Substitutions in a minibinder against an HTH asnC-type domain-containing protein

Our target is an HTH asnC-type domain-containing protein, with this sequence: MTKLDQIDITLLQLLQEDGTITKKELADRVHRSLAVVHERIRSLRTRGYIKRIGAVLDRGKVGFGVVSFSQVFLDNHSPLALQEFENTIMEFSEVIECFQIAGSYDFLLRIATSDMASYNRFLRERLAVVPAIDRIQSFFVLSESKNDMIYPLPID

The minibinder we start from has this sequence: SKEDEGASFFLDVEYPKIPDPQLLEDYENLMDKIIKKGIRSRDDFREVGRENPDLMKKVYEKFKELGGNLSLVIIKDGVMTVIDVKNFLN

This is the structural model for those sequences.
Amino acid sequence: MTKLDQIDITLLQLLQEDGTITKKELADRVHRSLAVVHERIRSLRTRGYIKRIGAVLDRGKVGFGVVSFSQVFLDNHSPLALQEFENTIMEFSEVIECFQIAGSYDFLLRIATSDMASYNRFLRERLAVVPAIDRIQSFFVLSESKNDMIYPLPID
Amino acid sequence: SKEDEGASFFLDVEYPKIPDPQLLEDYENLMDKIIKKGIRSRDDFREVGRENPDLMKKVYEKFKELGGNLSLVIIKDGVMTVIDVKNFLN
């Protein structure tokens, strides 16, 4: 399970809210030296609590107007076939999330493209030519109400 | 309206297994109009149908002919409402 203390949890919360926060500001907020904070963050990265730090973009402003959640039904559920599908999907930059699902379909993909022409080209030329795919059902996002990626950590 | 306040909207697209190249162009055009409209209520989607009656009907009927389907999905307060696109044809 976790062996995080309250300093670690506070650092994680602050970092996921603002990845540009300086280690000096972090040190001030947790009342520790810069050296302690630096080592804590290094440890959190090494132990895998922090996967990466990056910017969250406004997709409309950067020209990605089309997002779908696509359910993929495979015709072969062997462990090798599932792994081959995942490996293939990892090569597609249009697929920004891939989840293996325990249910009536095998994978849920979050796909983002600039427009429908690009989406249909991706579907026809990359996704639909994957031989294990039986069918695809897509839910195109028409509006979004909540889209933050912040986990509610237990801060004292 | 109150009915649609705070709702999320999706278009549920069940693709036919054998795509028709002529259908793909019309489908792209329709989808671009829906996305550009910015659907925040059923009335917004209904207006797309009124502004593009022939296009929406052609795409919908061809999807159905080939074994696919198109539906508007509305999620509000944890309740999902699914309305077949045929209810928006003019």

Every structure here is a prediction, and every effect on binding is computed from those structures rather than measured.

We begin with F9V, and what happens to predicted binding is that it stays put. Position 9 sits on the binder's first strand, where phenylalanine makes backbone hydrogen bonds with the target's L142 and S143 and rests against L142. Valine keeps all of that, which suggests the aromatic ring is dispensable. The starting design remains our incumbent, the best so far and the one on which the next mutant is built.

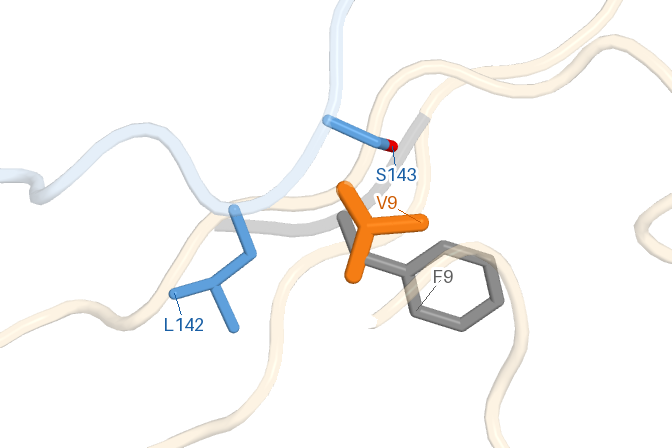
Here is F9V beside target residues L142 and S143, with the old side chain in gray, the new one in orange and the target's residues in blue. Dashes in these pictures mark polar contacts in a single prediction; the text follows the consensus of the predictions, so the two can differ.

Honestly, the F9Y mutant looks like a wash in the prediction. Tyrosine preserves the same backbone bonds and the contact with the target's L142, and it also leans on S143, to no evident benefit. With three side chains doing equally well, the backbone seems to be what matters here. We keep F9.

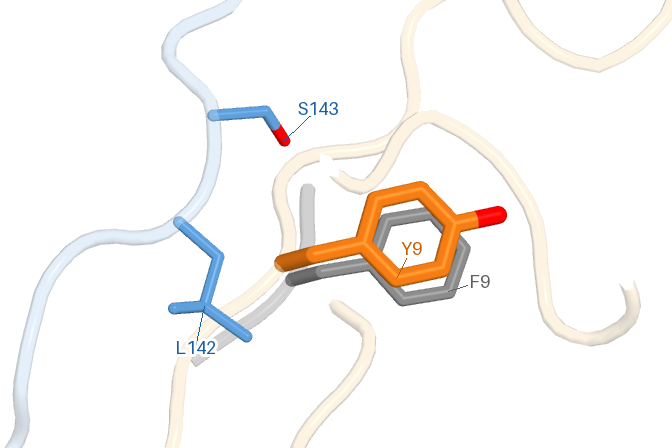
F9Y is shown with the target's L142 and S143.

Bottom line on K17Y: predicted binding is unaffected. This position lies in a binder loop, and neither lysine nor tyrosine holds a consistent contact with the target in this comparison. Elsewhere, the binder's F10 picks up a contact with the target's F139, but the incumbent stays.

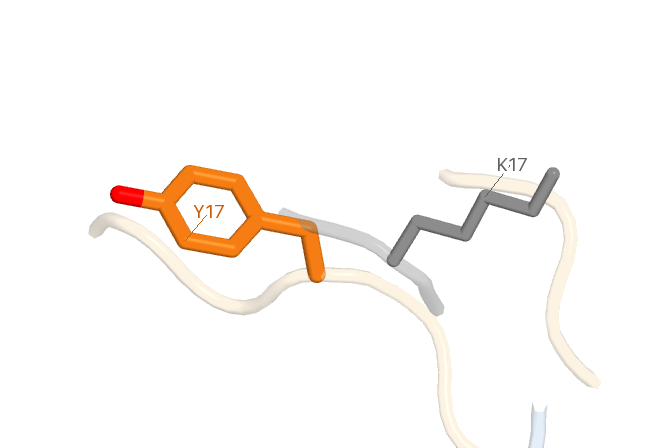
K17Y is shown with the old binder laid onto the new pose and no target residue near enough to draw.

Variant L24E behaves as an improved binder in the model. On the binder's first helix, leucine 24 lies against the target's R124. Glutamate keeps that contact and adds a salt bridge to the same arginine. The likely reason for the gain is that its short hydrocarbon stretch can still lie along the arginine while its carboxylate answers the positive charge, something leucine cannot do. This mutant becomes the incumbent.

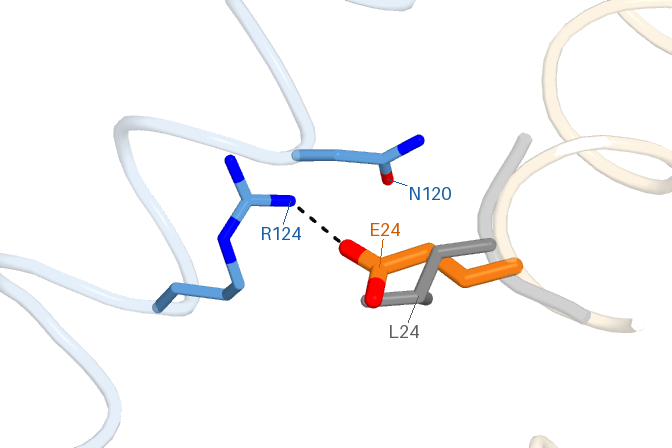
L24E appears alongside the target's N120 and R124.

With L11K, what happens to predicted binding is that it drops sharply. Leucine 11, on the first strand, pairs its backbone with the target's F140 and sets its side chain against L142. With lysine there, the prediction cannot settle on a reliable pose, so we have no new contacts to read. A reasonable inference is that this hydrophobic spot cannot accommodate a charge, which is costly to pull out of water. We keep the leucine.

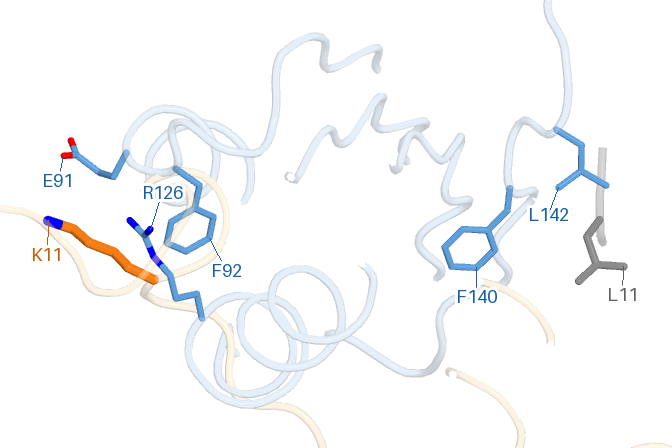
The L11K mutant is laid onto the earlier design's pose, with target residues E91, F92, R126, F140 and L142.

The F10Y mutant, honestly, looks like a draw for modelled binding. In the incumbent, this first-strand phenylalanine touches the target's F69, F140 and V141. Tyrosine holds on to F140 and V141 but lets go of F69. Neither the added hydroxyl nor the missing contact seems to count for much, and F10 stays.

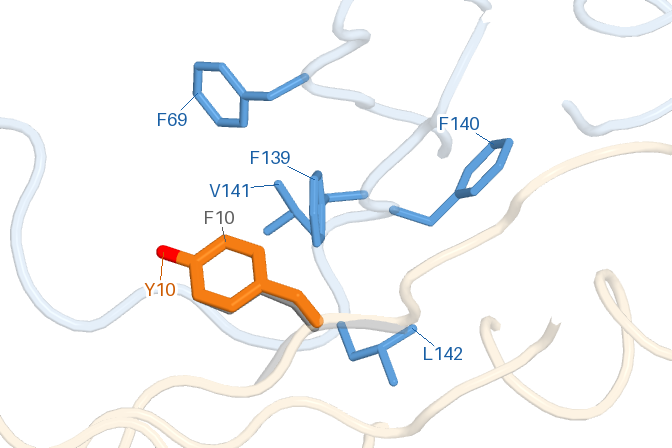
F10Y is seen among the target's F69, F139, F140, V141 and L142.

The bottom line on E28I is improved predicted binding. Glutamate 28, on the first helix, sits against the target's A117 and N120 and hydrogen-bonds to N120. Isoleucine gives up the hydrogen bond, stays in touch with both residues and also reaches the target's M116. Several neighbours on the binder's helix gather around that methionine, so a branched nonpolar side chain probably fills out a hydrophobic cluster that is worth more than the polar bond. We carry E28I forward, and the incumbent is now L24E+E28I.

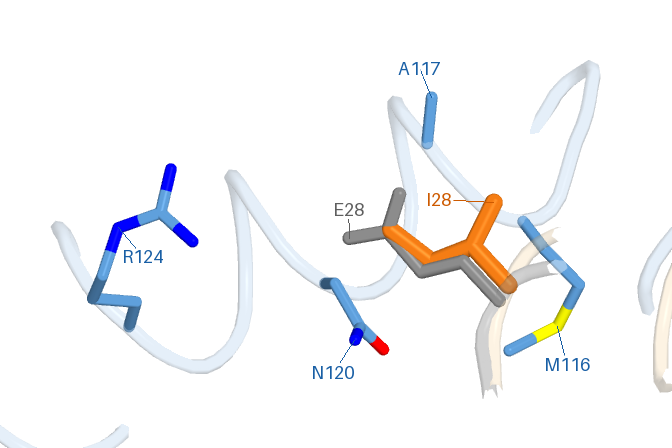
E28I is shown with the target's M116, A117, N120 and R124.

Variant F9P is predicted to behave as a compromised binder. Proline touches the target's L142 and S143 and retains the backbone bond with L142, but the hydrogen bonding that phenylalanine makes to S143 is gone. The binder's S8 also loses its hydrogen bond to the target's S145, and its F10 comes away from the target's F140. New contacts appear, from binder E14, E24 and I35 to target R135, N120 and V66 respectively, without making up the difference. Proline has no amide hydrogen to donate and restricts the backbone, so it plausibly disturbs the strand pairing that valine and tyrosine both preserve. We leave it behind.

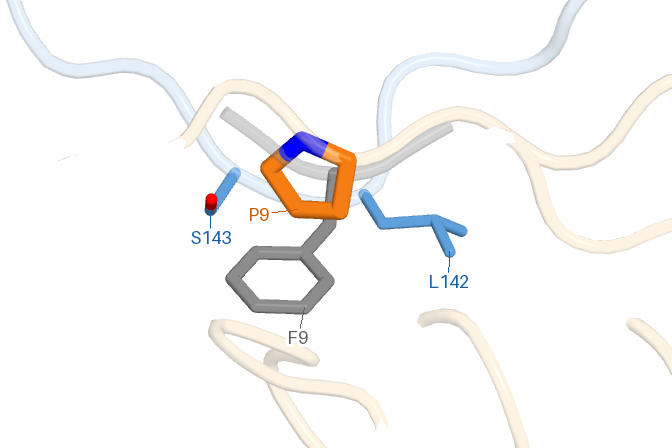
F9P appears next to the target's L142 and S143.

What happens with V73W is that computed binding goes down. Valine 73 is on the binder's second strand and meets the target's F139, as does the tryptophan. Elsewhere, binder E24 gains a hydrogen bond to target N120, while binder F10 loses contact with target F140. The bulky indole may crowd the neighbouring strand, though the contacts alone don't establish that. Valine stays.

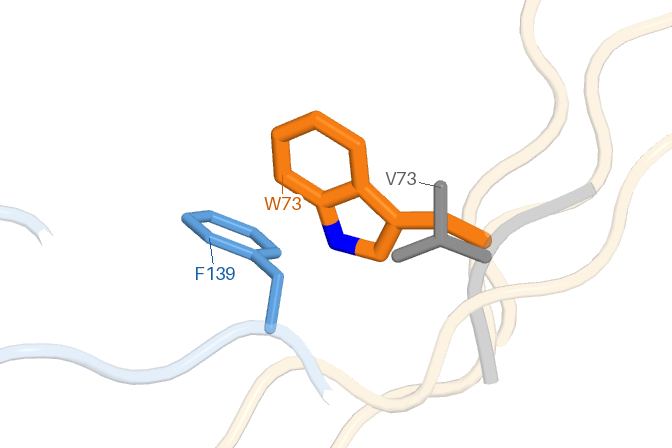
V73W is shown with the target's F139.

Honestly, the D12V mutant looks like no change in predicted binding. Aspartate 12, on the first strand, hydrogen-bonds to the target's Q137 and lies against F139. Valine touches both but cannot make the hydrogen bond, and the bond from binder E24 to target N120 turns up again. This may be an even trade, or the bond to Q137 may simply be worth little. The incumbent holds.

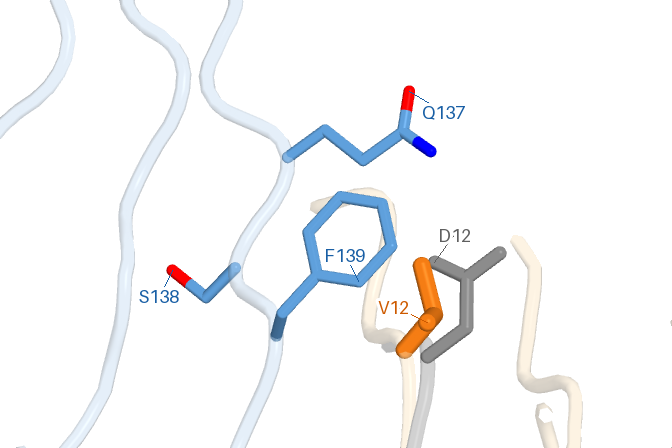
D12V is seen beside the target's Q137, S138 and F139.

Bottom line on F10Y, this time with E28I in place: binding is expected to be unaffected. In this incumbent, phenylalanine contacts the target's F139, F140 and V141. Tyrosine keeps the latter two, and a salt bridge forms between binder E14 and target R135. In both backgrounds, then, either aromatic ring seems to serve, and we stay with phenylalanine.

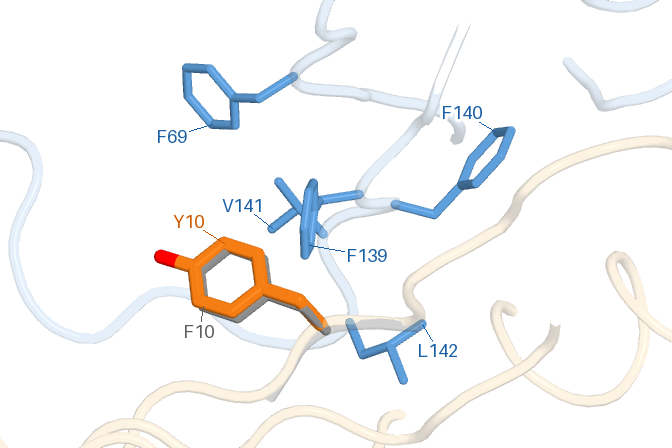
F10Y is drawn with target residues F69, F139, F140, V141 and L142.

Variant D12K behaves as a better binder in the prediction. Lysine drops aspartate's hydrogen bond to the target's Q137 and remains against F139, while the binder's E14 now settles against Q137. Those contacts don't fully explain the gain. Perhaps lysine's long chain and positive tip suit the aromatic ring; merely removing the negative charge seems insufficient, since valine does that too. The incumbent becomes D12K+L24E+E28I.

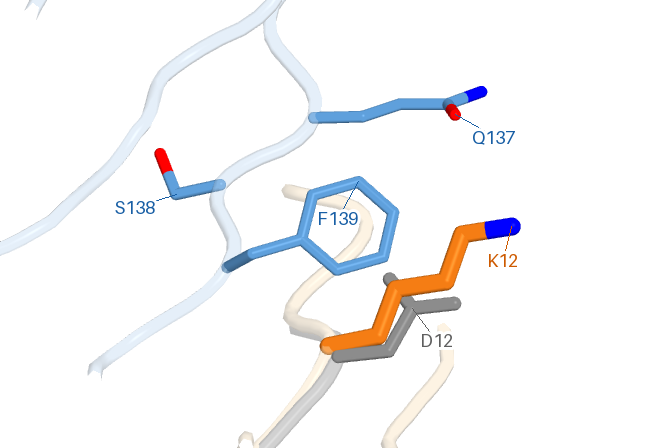
D12K is shown with the target's Q137, S138 and F139.

What happens to modelled binding with G6S is that it holds level. Glycine 6, in a loop ahead of the binder's first strand, has no lasting contact with the target, and serine only grazes the target's S145. A backbone hydrogen bond also appears between binder I39 and target S143. Position 6 is probably too peripheral for so small a substitution to matter, and we keep the glycine.

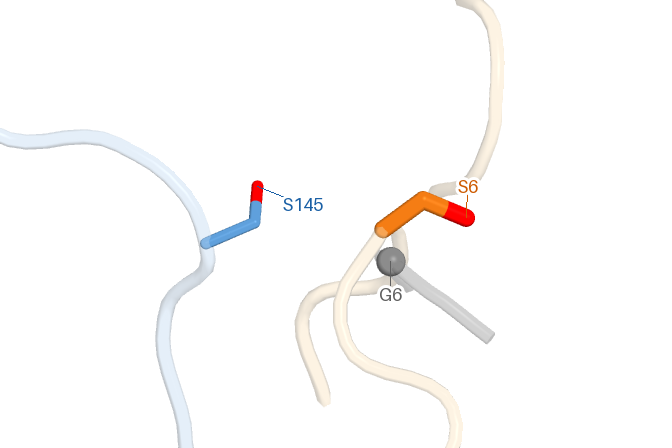
G6S appears with the target's S145.

Frankly, the I34V mutant looks like a wash for predicted binding. Isoleucine 34, on the first helix, rests against the target's L142, and valine still reaches it despite being a carbon shorter. Either branched hydrophobic side chain appears adequate, so the incumbent is unchanged.

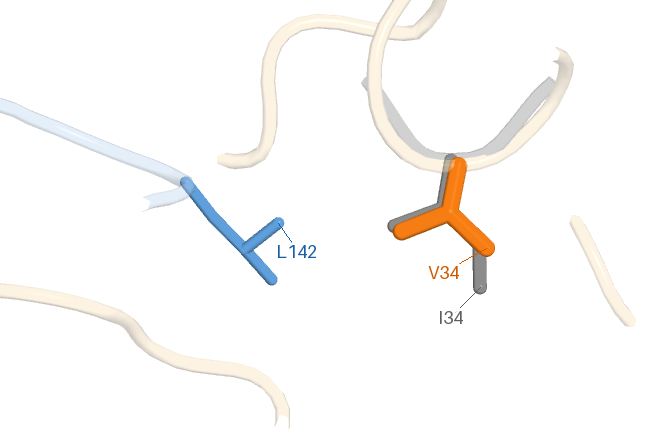
I34V is seen next to the target's L142.

Bottom line on K12N: poorer predicted binding. Asparagine keeps lysine's contact with the target's F139 and restores the hydrogen bond to Q137, but the binder's Y15 loses its backbone pairing with the target's I136. Both aspartate and asparagine make the Q137 bond and both trail lysine, so that bond doesn't seem to be what this position needs. Losing lysine's length and charge, along with the pairing just past the strand's end, may account for the decline. We keep K12.

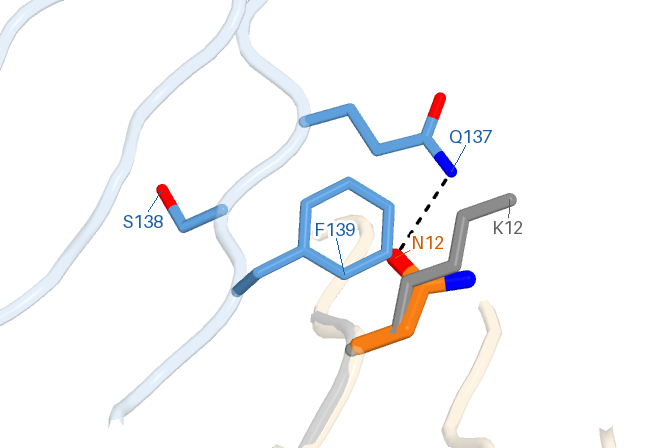
K12N is shown beside the target's Q137, S138 and F139.

The best design overall is therefore D12K+L24E+E28I, which has a confidently modelled interface and is predicted to bind far better than the start. Here is its sequence: SKEDEGASFFLKVEYPKIPDPQLEEDYINLMDKIIKKGIRSRDDFREVGRENPDLMKKVYEKFKELGGNLSLVIIKDGVMTVIDVKNFLN

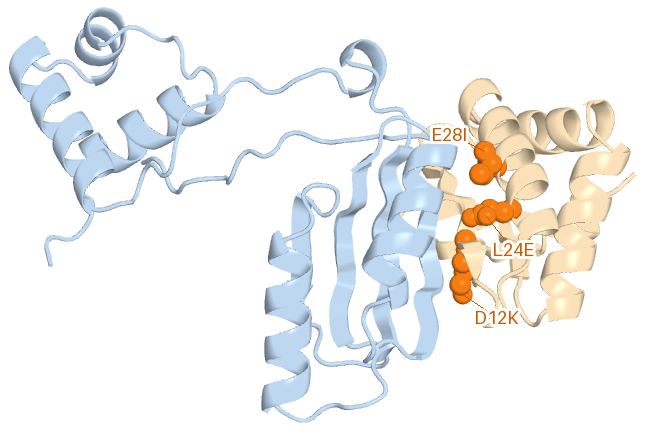
The whole final complex is shown with the target in pale blue, the binder in pale orange and the side chains that differ from the start as orange spheres.

So what does this target want from a binder? The predictions favor a strand that pairs with the target's own, through the backbones of binder residues 9, 11, 13 and 15, along the target's stretch from I136 to S143. Binder position 9 accepts phenylalanine, valine or tyrosine, and position 10 takes either phenylalanine or tyrosine. Position 11 favors its hydrophobic leucine against the target's L142. Over the target's F139, the preferred side chains among those tried are lysine at 12 and a compact valine at 73.

On the binder's helix, the predictions favor glutamate at 24, opposite the target's R124, and isoleucine at 28, which joins binder Y27, M31 and I35 around the target's M116. Isoleucine or valine at 34 covers the target's L142. They weigh against proline at 9, tryptophan at 73, a short polar side chain in place of lysine at 12 and, most strongly, a charged lysine at 11.